Scientist: Which surface of the target does this binder cover?

Colleague: It lies along an exposed strand of D-aminoacyl-tRNA deacylase from Actinomycetes and reaches over the neighbouring loops. All structures and binding outcomes here are model outputs rather than measurements.

Scientist: The target sequence is: MRAVVQRVSSASVTVDGTTVGAIDEPGLLVLVGVTHTDTPAEAARLAAKLWGLRILSGEKSCSDIGAPLLVVSQFTLYGDTRKGRRPTWQAAAPGPVAEPLVEAVCAELRGLGAHVETGVFGADMKVGLTNDGPITLVLEI

The starting minibinder, our first baseline, is: SRDDMPDGEKIMMLVNNPAGEEPPFSISMKLKREGDIIDVTIKVLDEEGDRVLLKETASSYSEALELIQKRVDKVENPEVKKEMQELLEDLKS

Here is the predicted structure of the unmutated complex.
């Protein structure tokens, strides 16, 4: 399971001109990609890592200050476009496998006490963010 | 937004996770400020591959938006052009 984690002062997801998820305070935007070997165990490990990651102001984690997370699925985190005209998506799990695992990340975070905002899986999502740093991390579980 | 963009990044992106037969595509517009310089990047990922459509520098937020608009105007695919124009409008708001 891969994640791109960005420290943000704000972030939002819009679908068909309607905001479906947003954070308007310091927190994390998390893009999540799922691979074929991922299980609920990877989702639980990613959630725990996100919750305790000390990259907010003052070396604080989301768990330290109750900061929100905006979690968005990103199929292309496992895309390979280095080889010709068509992208290869062989490492990315199909939608029926990926959706419940992204939901599992959100559920695990909420079970830890996180405020979790989400996008809409399978939608054309417009994601806007202001990176507060900038700090961007790539996580591989 | 305007003249008060601090050092850091502002990103607008289209994220498409297809549930059906359509190929995935992704568009991102990134503005990265480091002091007096704004790095402007537009990336597209579609059936034709992973492409950098713009990689330029600007000295102001207004100049960065003009560079993006100029690049959007040259896009031939009307569907991609529409999506890029919408992302640009969101950057302006």
């Amino acid at each position: 399971m891969r994640a791109v984690v960005q420290r943000v002062s704000s972030a939002s997801v819009t679908v068909d001109g309607t905001t479906v998820g947003a954070i308007d305070e310091p927190g994390l935007l998390v893009l999540v990609g799922v691979t074929h070997t991922d299980t609920p165990a990877e989702a639980a490990r990613l959630a725990a890592k996100l919750w305790g990651l000390r990259i907010l102001s003052g070396e604080k984690s989301c768990s330290d200050i109750g900061a929100p997370l905006l979690v968005v699925s990103q199929f292309t985190l496992y895309g390979d476009t280095r080889k010709g005209r068509r992208p290869t998506w062989q490492a990315a799990a199909p939608g029926p496998v990926a959706e419940p695992l992204v939901e599992a990340v959100c559920a695990e975070l909420r079970g830890l006490g996180a405020h979790v905002e989400t996008g809409v899986f399978g939608a054309d999502m417009k994601v806007g963010l202001t990176n507060d740093g900038p700090i961007t991390l790539v996580l591989e579980i | 937004s305007r003249d008060d963009m601090p050092d850091g990044e502002k990103i607008m992106m289209l994220v498409n996770n297809p549930a059906g037969e359509e190929p995935p595509f992704s568009i991102s517009m990134k503005l990265k400020r480091e002091g007096d310089i704004i790095d402007v990047t537009i990336k597209v990922l579609d059936e034709e591959g992973d492409r950098v459509l713009l990689k330029e520098t600007a000295s102001s937020y207004s100049e960065a938006l003009e560079l993006i608009q100029k690049r959007v105007d040259k896009v031939e695919n009307p569907e991609v052009k529409k999506e890029m124009q919408e992302l640009l409008e969101d950057l302006k708001s």

Is this binder improved by E9→R + V15→T + E47→Q?

Colleague: It appears not; predicted binding worsens sharply. The binder's first strand pairs with the target's, placing E9 against target N131 and V15 against target Q74, M125 and V127. Binder E47 only grazes target R86. The variant has no reliable pose, and no single replacement can be blamed.

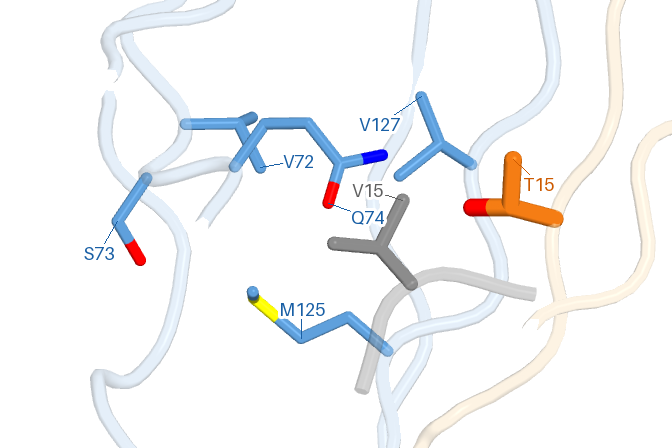
V15→T laid onto the earlier pose near target Q74, M125 and V127, with the old side chain gray, the new orange and target residues blue. Throughout, dashed lines are the polar contacts of just the one model drawn; a bond that most other predictions lack is treated as absent in the text.

Scientist: Does V15→R alone bind more tightly or more loosely?

Colleague: Far more loosely, the model predicts, with no dependable placement. Valine's surroundings are largely nonpolar and probably cannot accommodate a long, charged side chain.

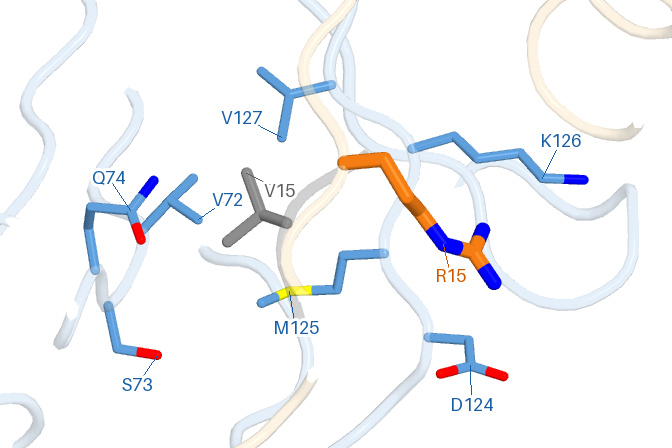
V15→R with target V72, Q74, M125 and V127.

Scientist: Would you expect V15→R + D50→E + E79→D to help?

Colleague: No, it should greatly hinder engagement. Binder D50 and E79 have no steady target contacts, and exchanging these acids does not recover the pose lost with arginine.

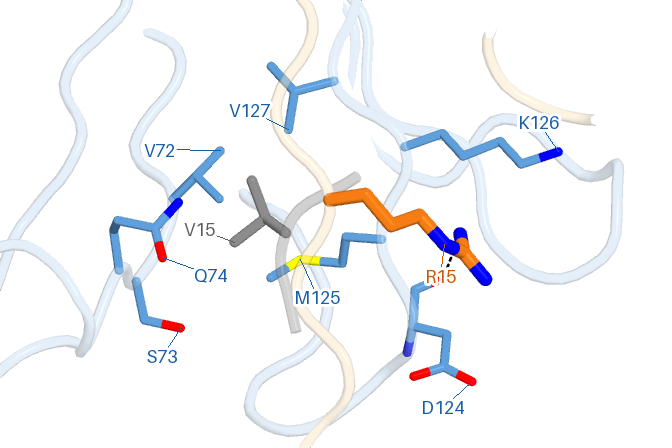
V15→R near target Q74, M125 and V127.

Scientist: With G8→S + N16→M + E47→S, does the binder become less sticky?

Colleague: Yes, it is predicted to. Both serines only brush the target. Methionine rests on target D124 but loses asparagine's hydrogen bond to it, and binder N17 loses one to the backbone of target F75. Those losses may explain the decline.

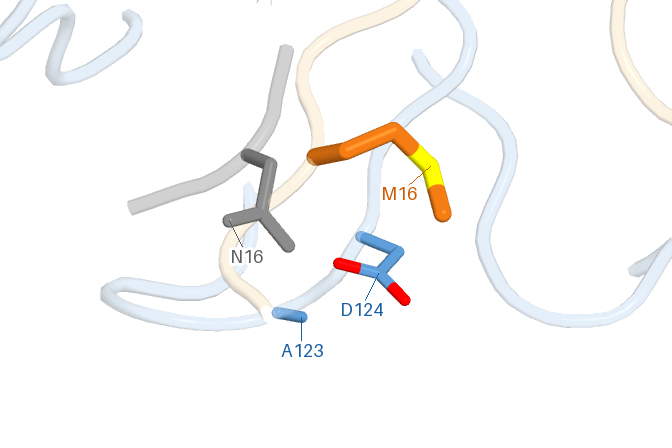
N16→M beside target A123 and D124.

Scientist: Summarise the consequence of E9→T.

Colleague: Reduced predicted binding. Threonine keeps the backbone pairing with target N131 but loses glutamate's additional hydrogen bond there and its contact with target P134. It is probably too short.

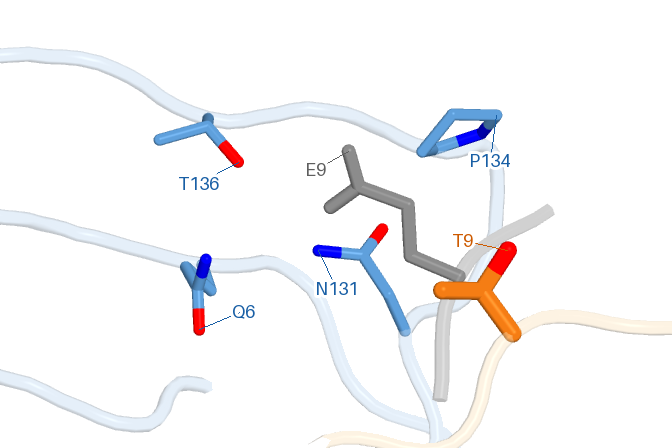
E9→T near target N131 and P134.

Scientist: Does E9→R + E83→W improve the binder?

Colleague: It appears so in the model, and this becomes the baseline. Arginine contacts target N131 and P134, without the additional hydrogen bond. On the binder's second helix, tryptophan trades a salt bridge with target K126 for packing against K126 and D124, while binder D90 gains a salt bridge to that lysine.

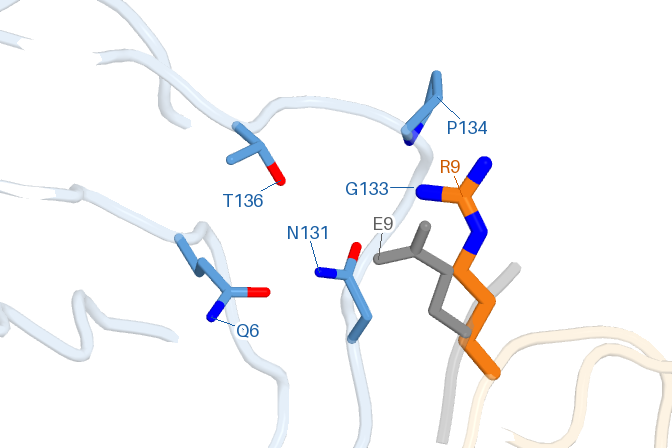
E9→R near target Q6, N131 and P134.

Scientist: Is binding tighter or looser with P24→M + E47→K?

Colleague: Much looser by prediction, with no trustworthy pose. Binder P24 sits in a loop against target F75, T76 and W89. Its rigid ring may shape that loop, though lysine could also be repelled by target R86.

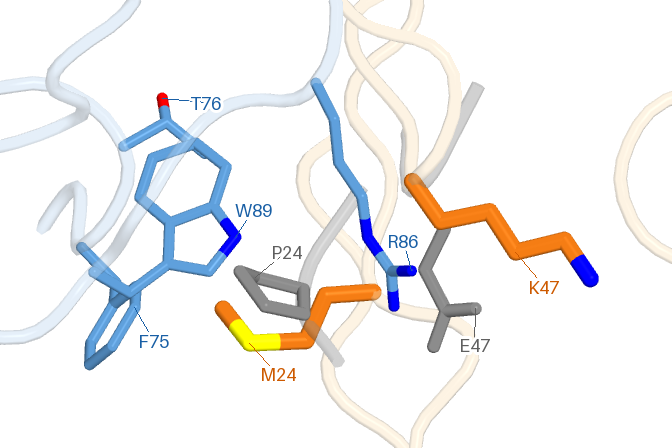
P24→M + E47→K laid onto the earlier pose near target F75, R86 and W89.

Scientist: Should the reversal R9→E help engagement?

Colleague: Yes, it should, and it is carried forward. The additional hydrogen bond to target N131 returns. The new baseline differs from the start only by E83→W, so tryptophan accounts for the earlier predicted gain.

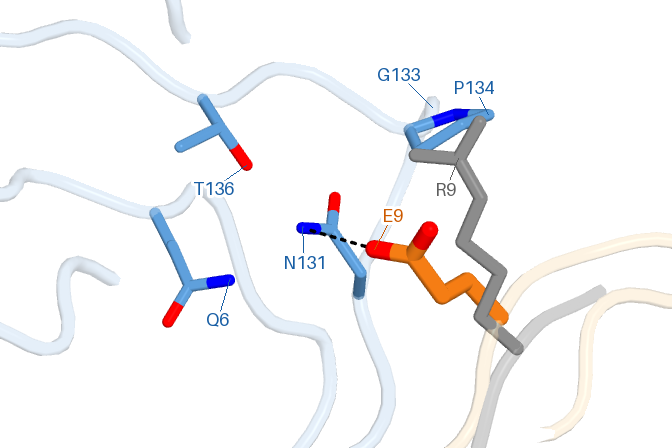
R9→E near target N131 and P134.

Scientist: Does K10→R + L14→F make it less sticky?

Colleague: No, about equally sticky in the prediction. Arginine skims target L129 and T130 as lysine does, and phenylalanine takes over leucine's contact with target D124. Binder E9 loses a hydrogen bond and V15 a contact, at little apparent cost. The baseline stays.

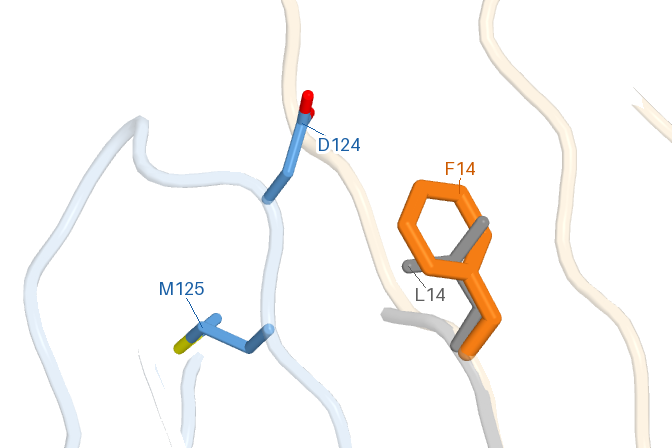
L14→F beside target D124 and M125.

Scientist: What is the consequence of E9→Y + N17→A + L45→Q?

Colleague: Greatly reduced predicted binding. Tyrosine lacks glutamate's additional hydrogen bond, and alanine touches the target only lightly, as N17 does in this baseline. L45, on the binder's third strand, lies against target T76, P87 and W89, whereas polar glutamine keeps only W89. The damage may be shared.

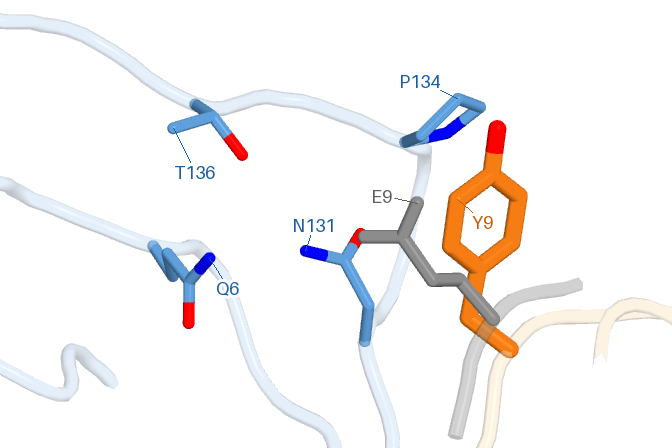
E9→Y near target N131 and P134.

Scientist: Is the binder improved by E9→P + M13→F + V15→F?

Colleague: It appears not; predicted binding falls steeply and no convincing pose remains. All three sit in the pairing strand. Proline has no backbone NH to donate, and a ring replacing M13 might crowd target L31 and V127, but their separate effects are unknown.

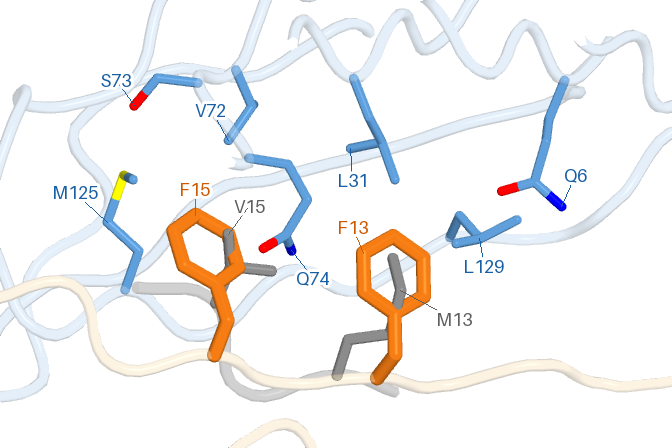
V15→F and M13→F near target L31, V72, Q74 and L129.

Scientist: Does K10→R + V15→F + S26→T bind more tightly or more loosely?

Colleague: More tightly, the model says, making this the baseline. Phenylalanine keeps the backbone bond to target M125 and the contacts with Q74 and V127, and reaches L31 and V72, plausibly filling a hydrophobic pocket better. Arginine now rests on target T130, while threonine, like serine, only brushes Q74 and T76. Binder N17 gains a hydrogen bond to the backbone of target A123, though M13, L14 and L45 each lose a contact. No replacement earns the credit alone.

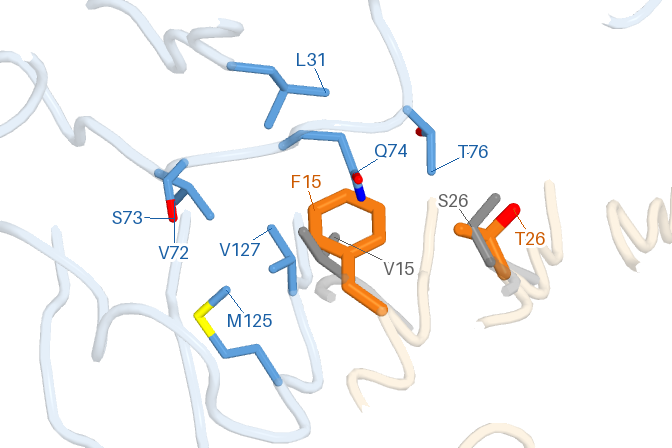
V15→F and S26→T near target L31, V72, Q74, T76 and V127.

Scientist: Would you expect G8→N to help?

Colleague: No, it should hinder engagement badly, and the pose becomes uncertain. Binder G8 hardly touches target N131 and D132, so contacts don't explain this. The start of the strand may need glycine's backbone freedom.

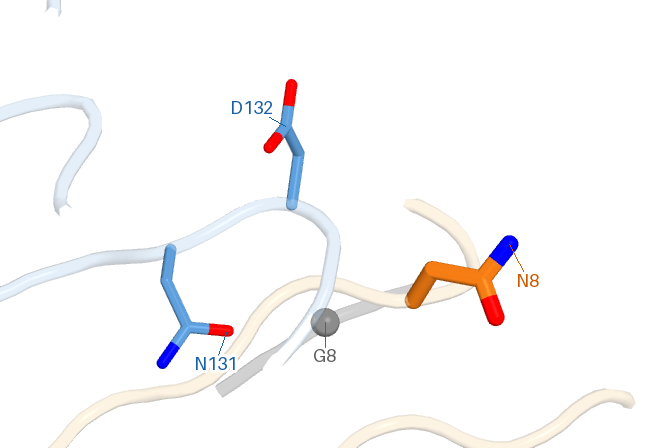
G8→N laid onto the earlier pose beside target N131 and D132.

Scientist: Is it less sticky with D7→Y + N17→G?

Colleague: Yes, much less, by prediction. Tyrosine reaches target T130 where aspartate only grazes N131 and D132, but binder R10 loses its T130 contact. Glycine keeps a backbone bond to target D124 yet gives up asparagine's packing on G122 and A123 and its hydrogen bond to A123.

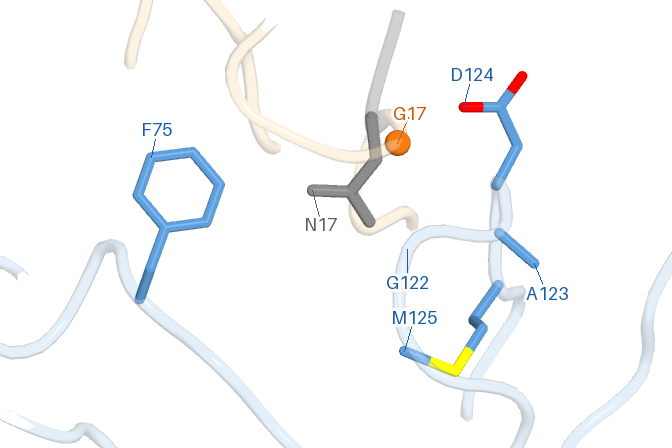
N17→G near target G122, A123 and D124.

Scientist: Sum up the effect of E86→P.

Colleague: Sharply reduced predicted binding. Binder E86 loses its salt bridge to target K126, and W83 loses contact with that lysine. Proline probably also distorts the helix.

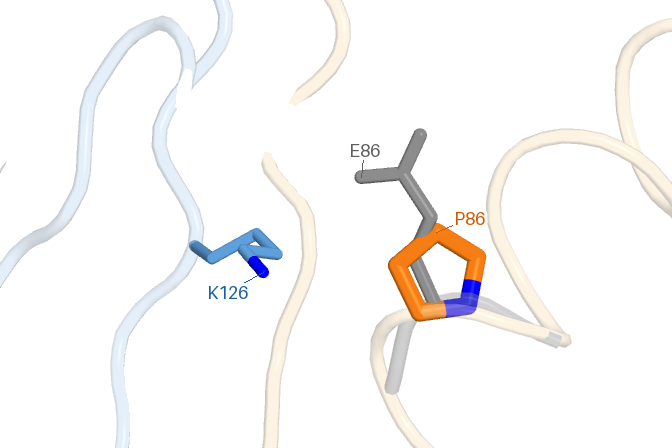
E86→P beside target K126.

Scientist: Does G8→D + F15→L + E47→L improve it?

Colleague: It appears not; modelled binding is far worse. Leucine at 15 retains target Q74 and V127 but misses L31 and V72, consistent with an underfilled pocket. Binder positions 8 and 47 still touch only lightly, although losing glycine may matter too.

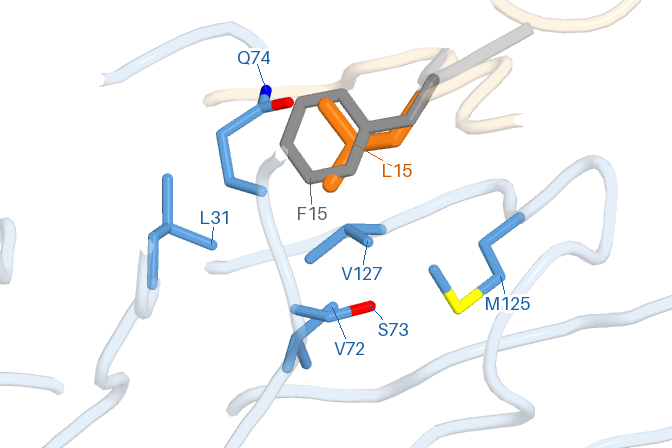
F15→L near target L31, V72, Q74 and V127.

Scientist: Tighter or looser with E9→M?

Colleague: Predicted to be far looser, without a credible pose. Methionine has the length but cannot replace the carboxylate as a hydrogen-bond partner, which suggests that target N131 calls for more than packing.

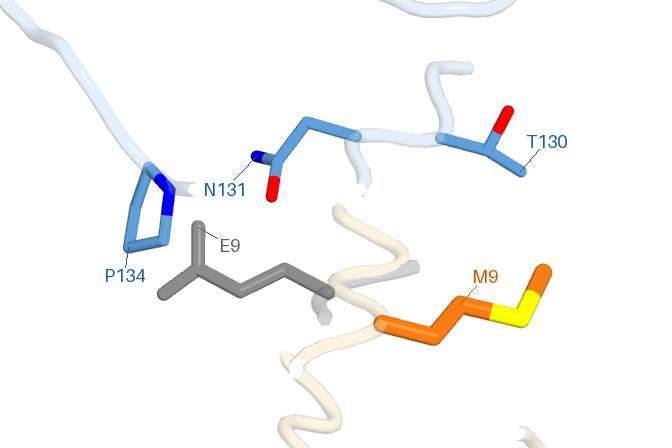
E9→M laid onto the earlier pose near target T130, N131 and P134.

Scientist: Should N17→L help the binder engage?

Colleague: No, it should hinder it considerably. Leucine packs against target F75 and G122, but the hydrogen bonds to A123 and D124 disappear. Nonpolar contact seems a poor substitute in this loop.

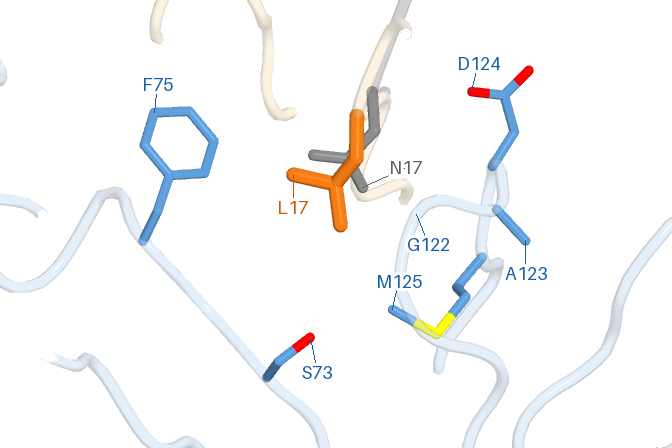
N17→L near target F75, G122, A123 and D124.

Scientist: Which design is best overall?

Colleague: The one carrying K10→R + V15→F + S26→T + E83→W. It is predicted to bind far better than the start, with a confidently modelled interface.

Its sequence is: SRDDMPDGERIMMLFNNPAGEEPPFTISMKLKREGDIIDVTIKVLDEEGDRVLLKETASSYSEALELIQKRVDKVENPEVKKWMQELLEDLKS

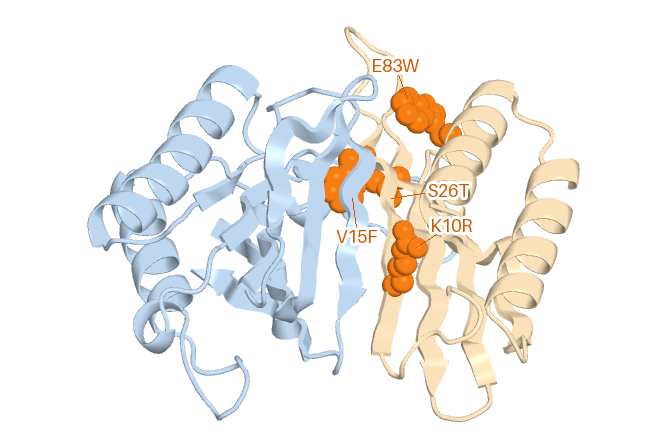
The final complex, with the target pale blue, the binder pale orange and side chains that differ from the start as orange spheres.

Scientist: What does this target want from a binder?

Colleague: The predictions favor a strand whose positions 9, 11, 13 and 15 pair with the backbone of target N131, L129, V127 and M125. They favor glutamate at binder position 9 and a hydrophobic side chain at 15, with phenylalanine in the best combination. Asparagines at 16 and 17 supply hydrogen bonds around target A123 and D124, and binder P24 covers target F75 and W89. Around target K126, they favor binder W83 and L87 for packing, with E86 and D90 for salt bridges. They argue against arginine at 15, methionine or threonine at 9, leucine at 17, proline at 86 and giving up the glycine at 8.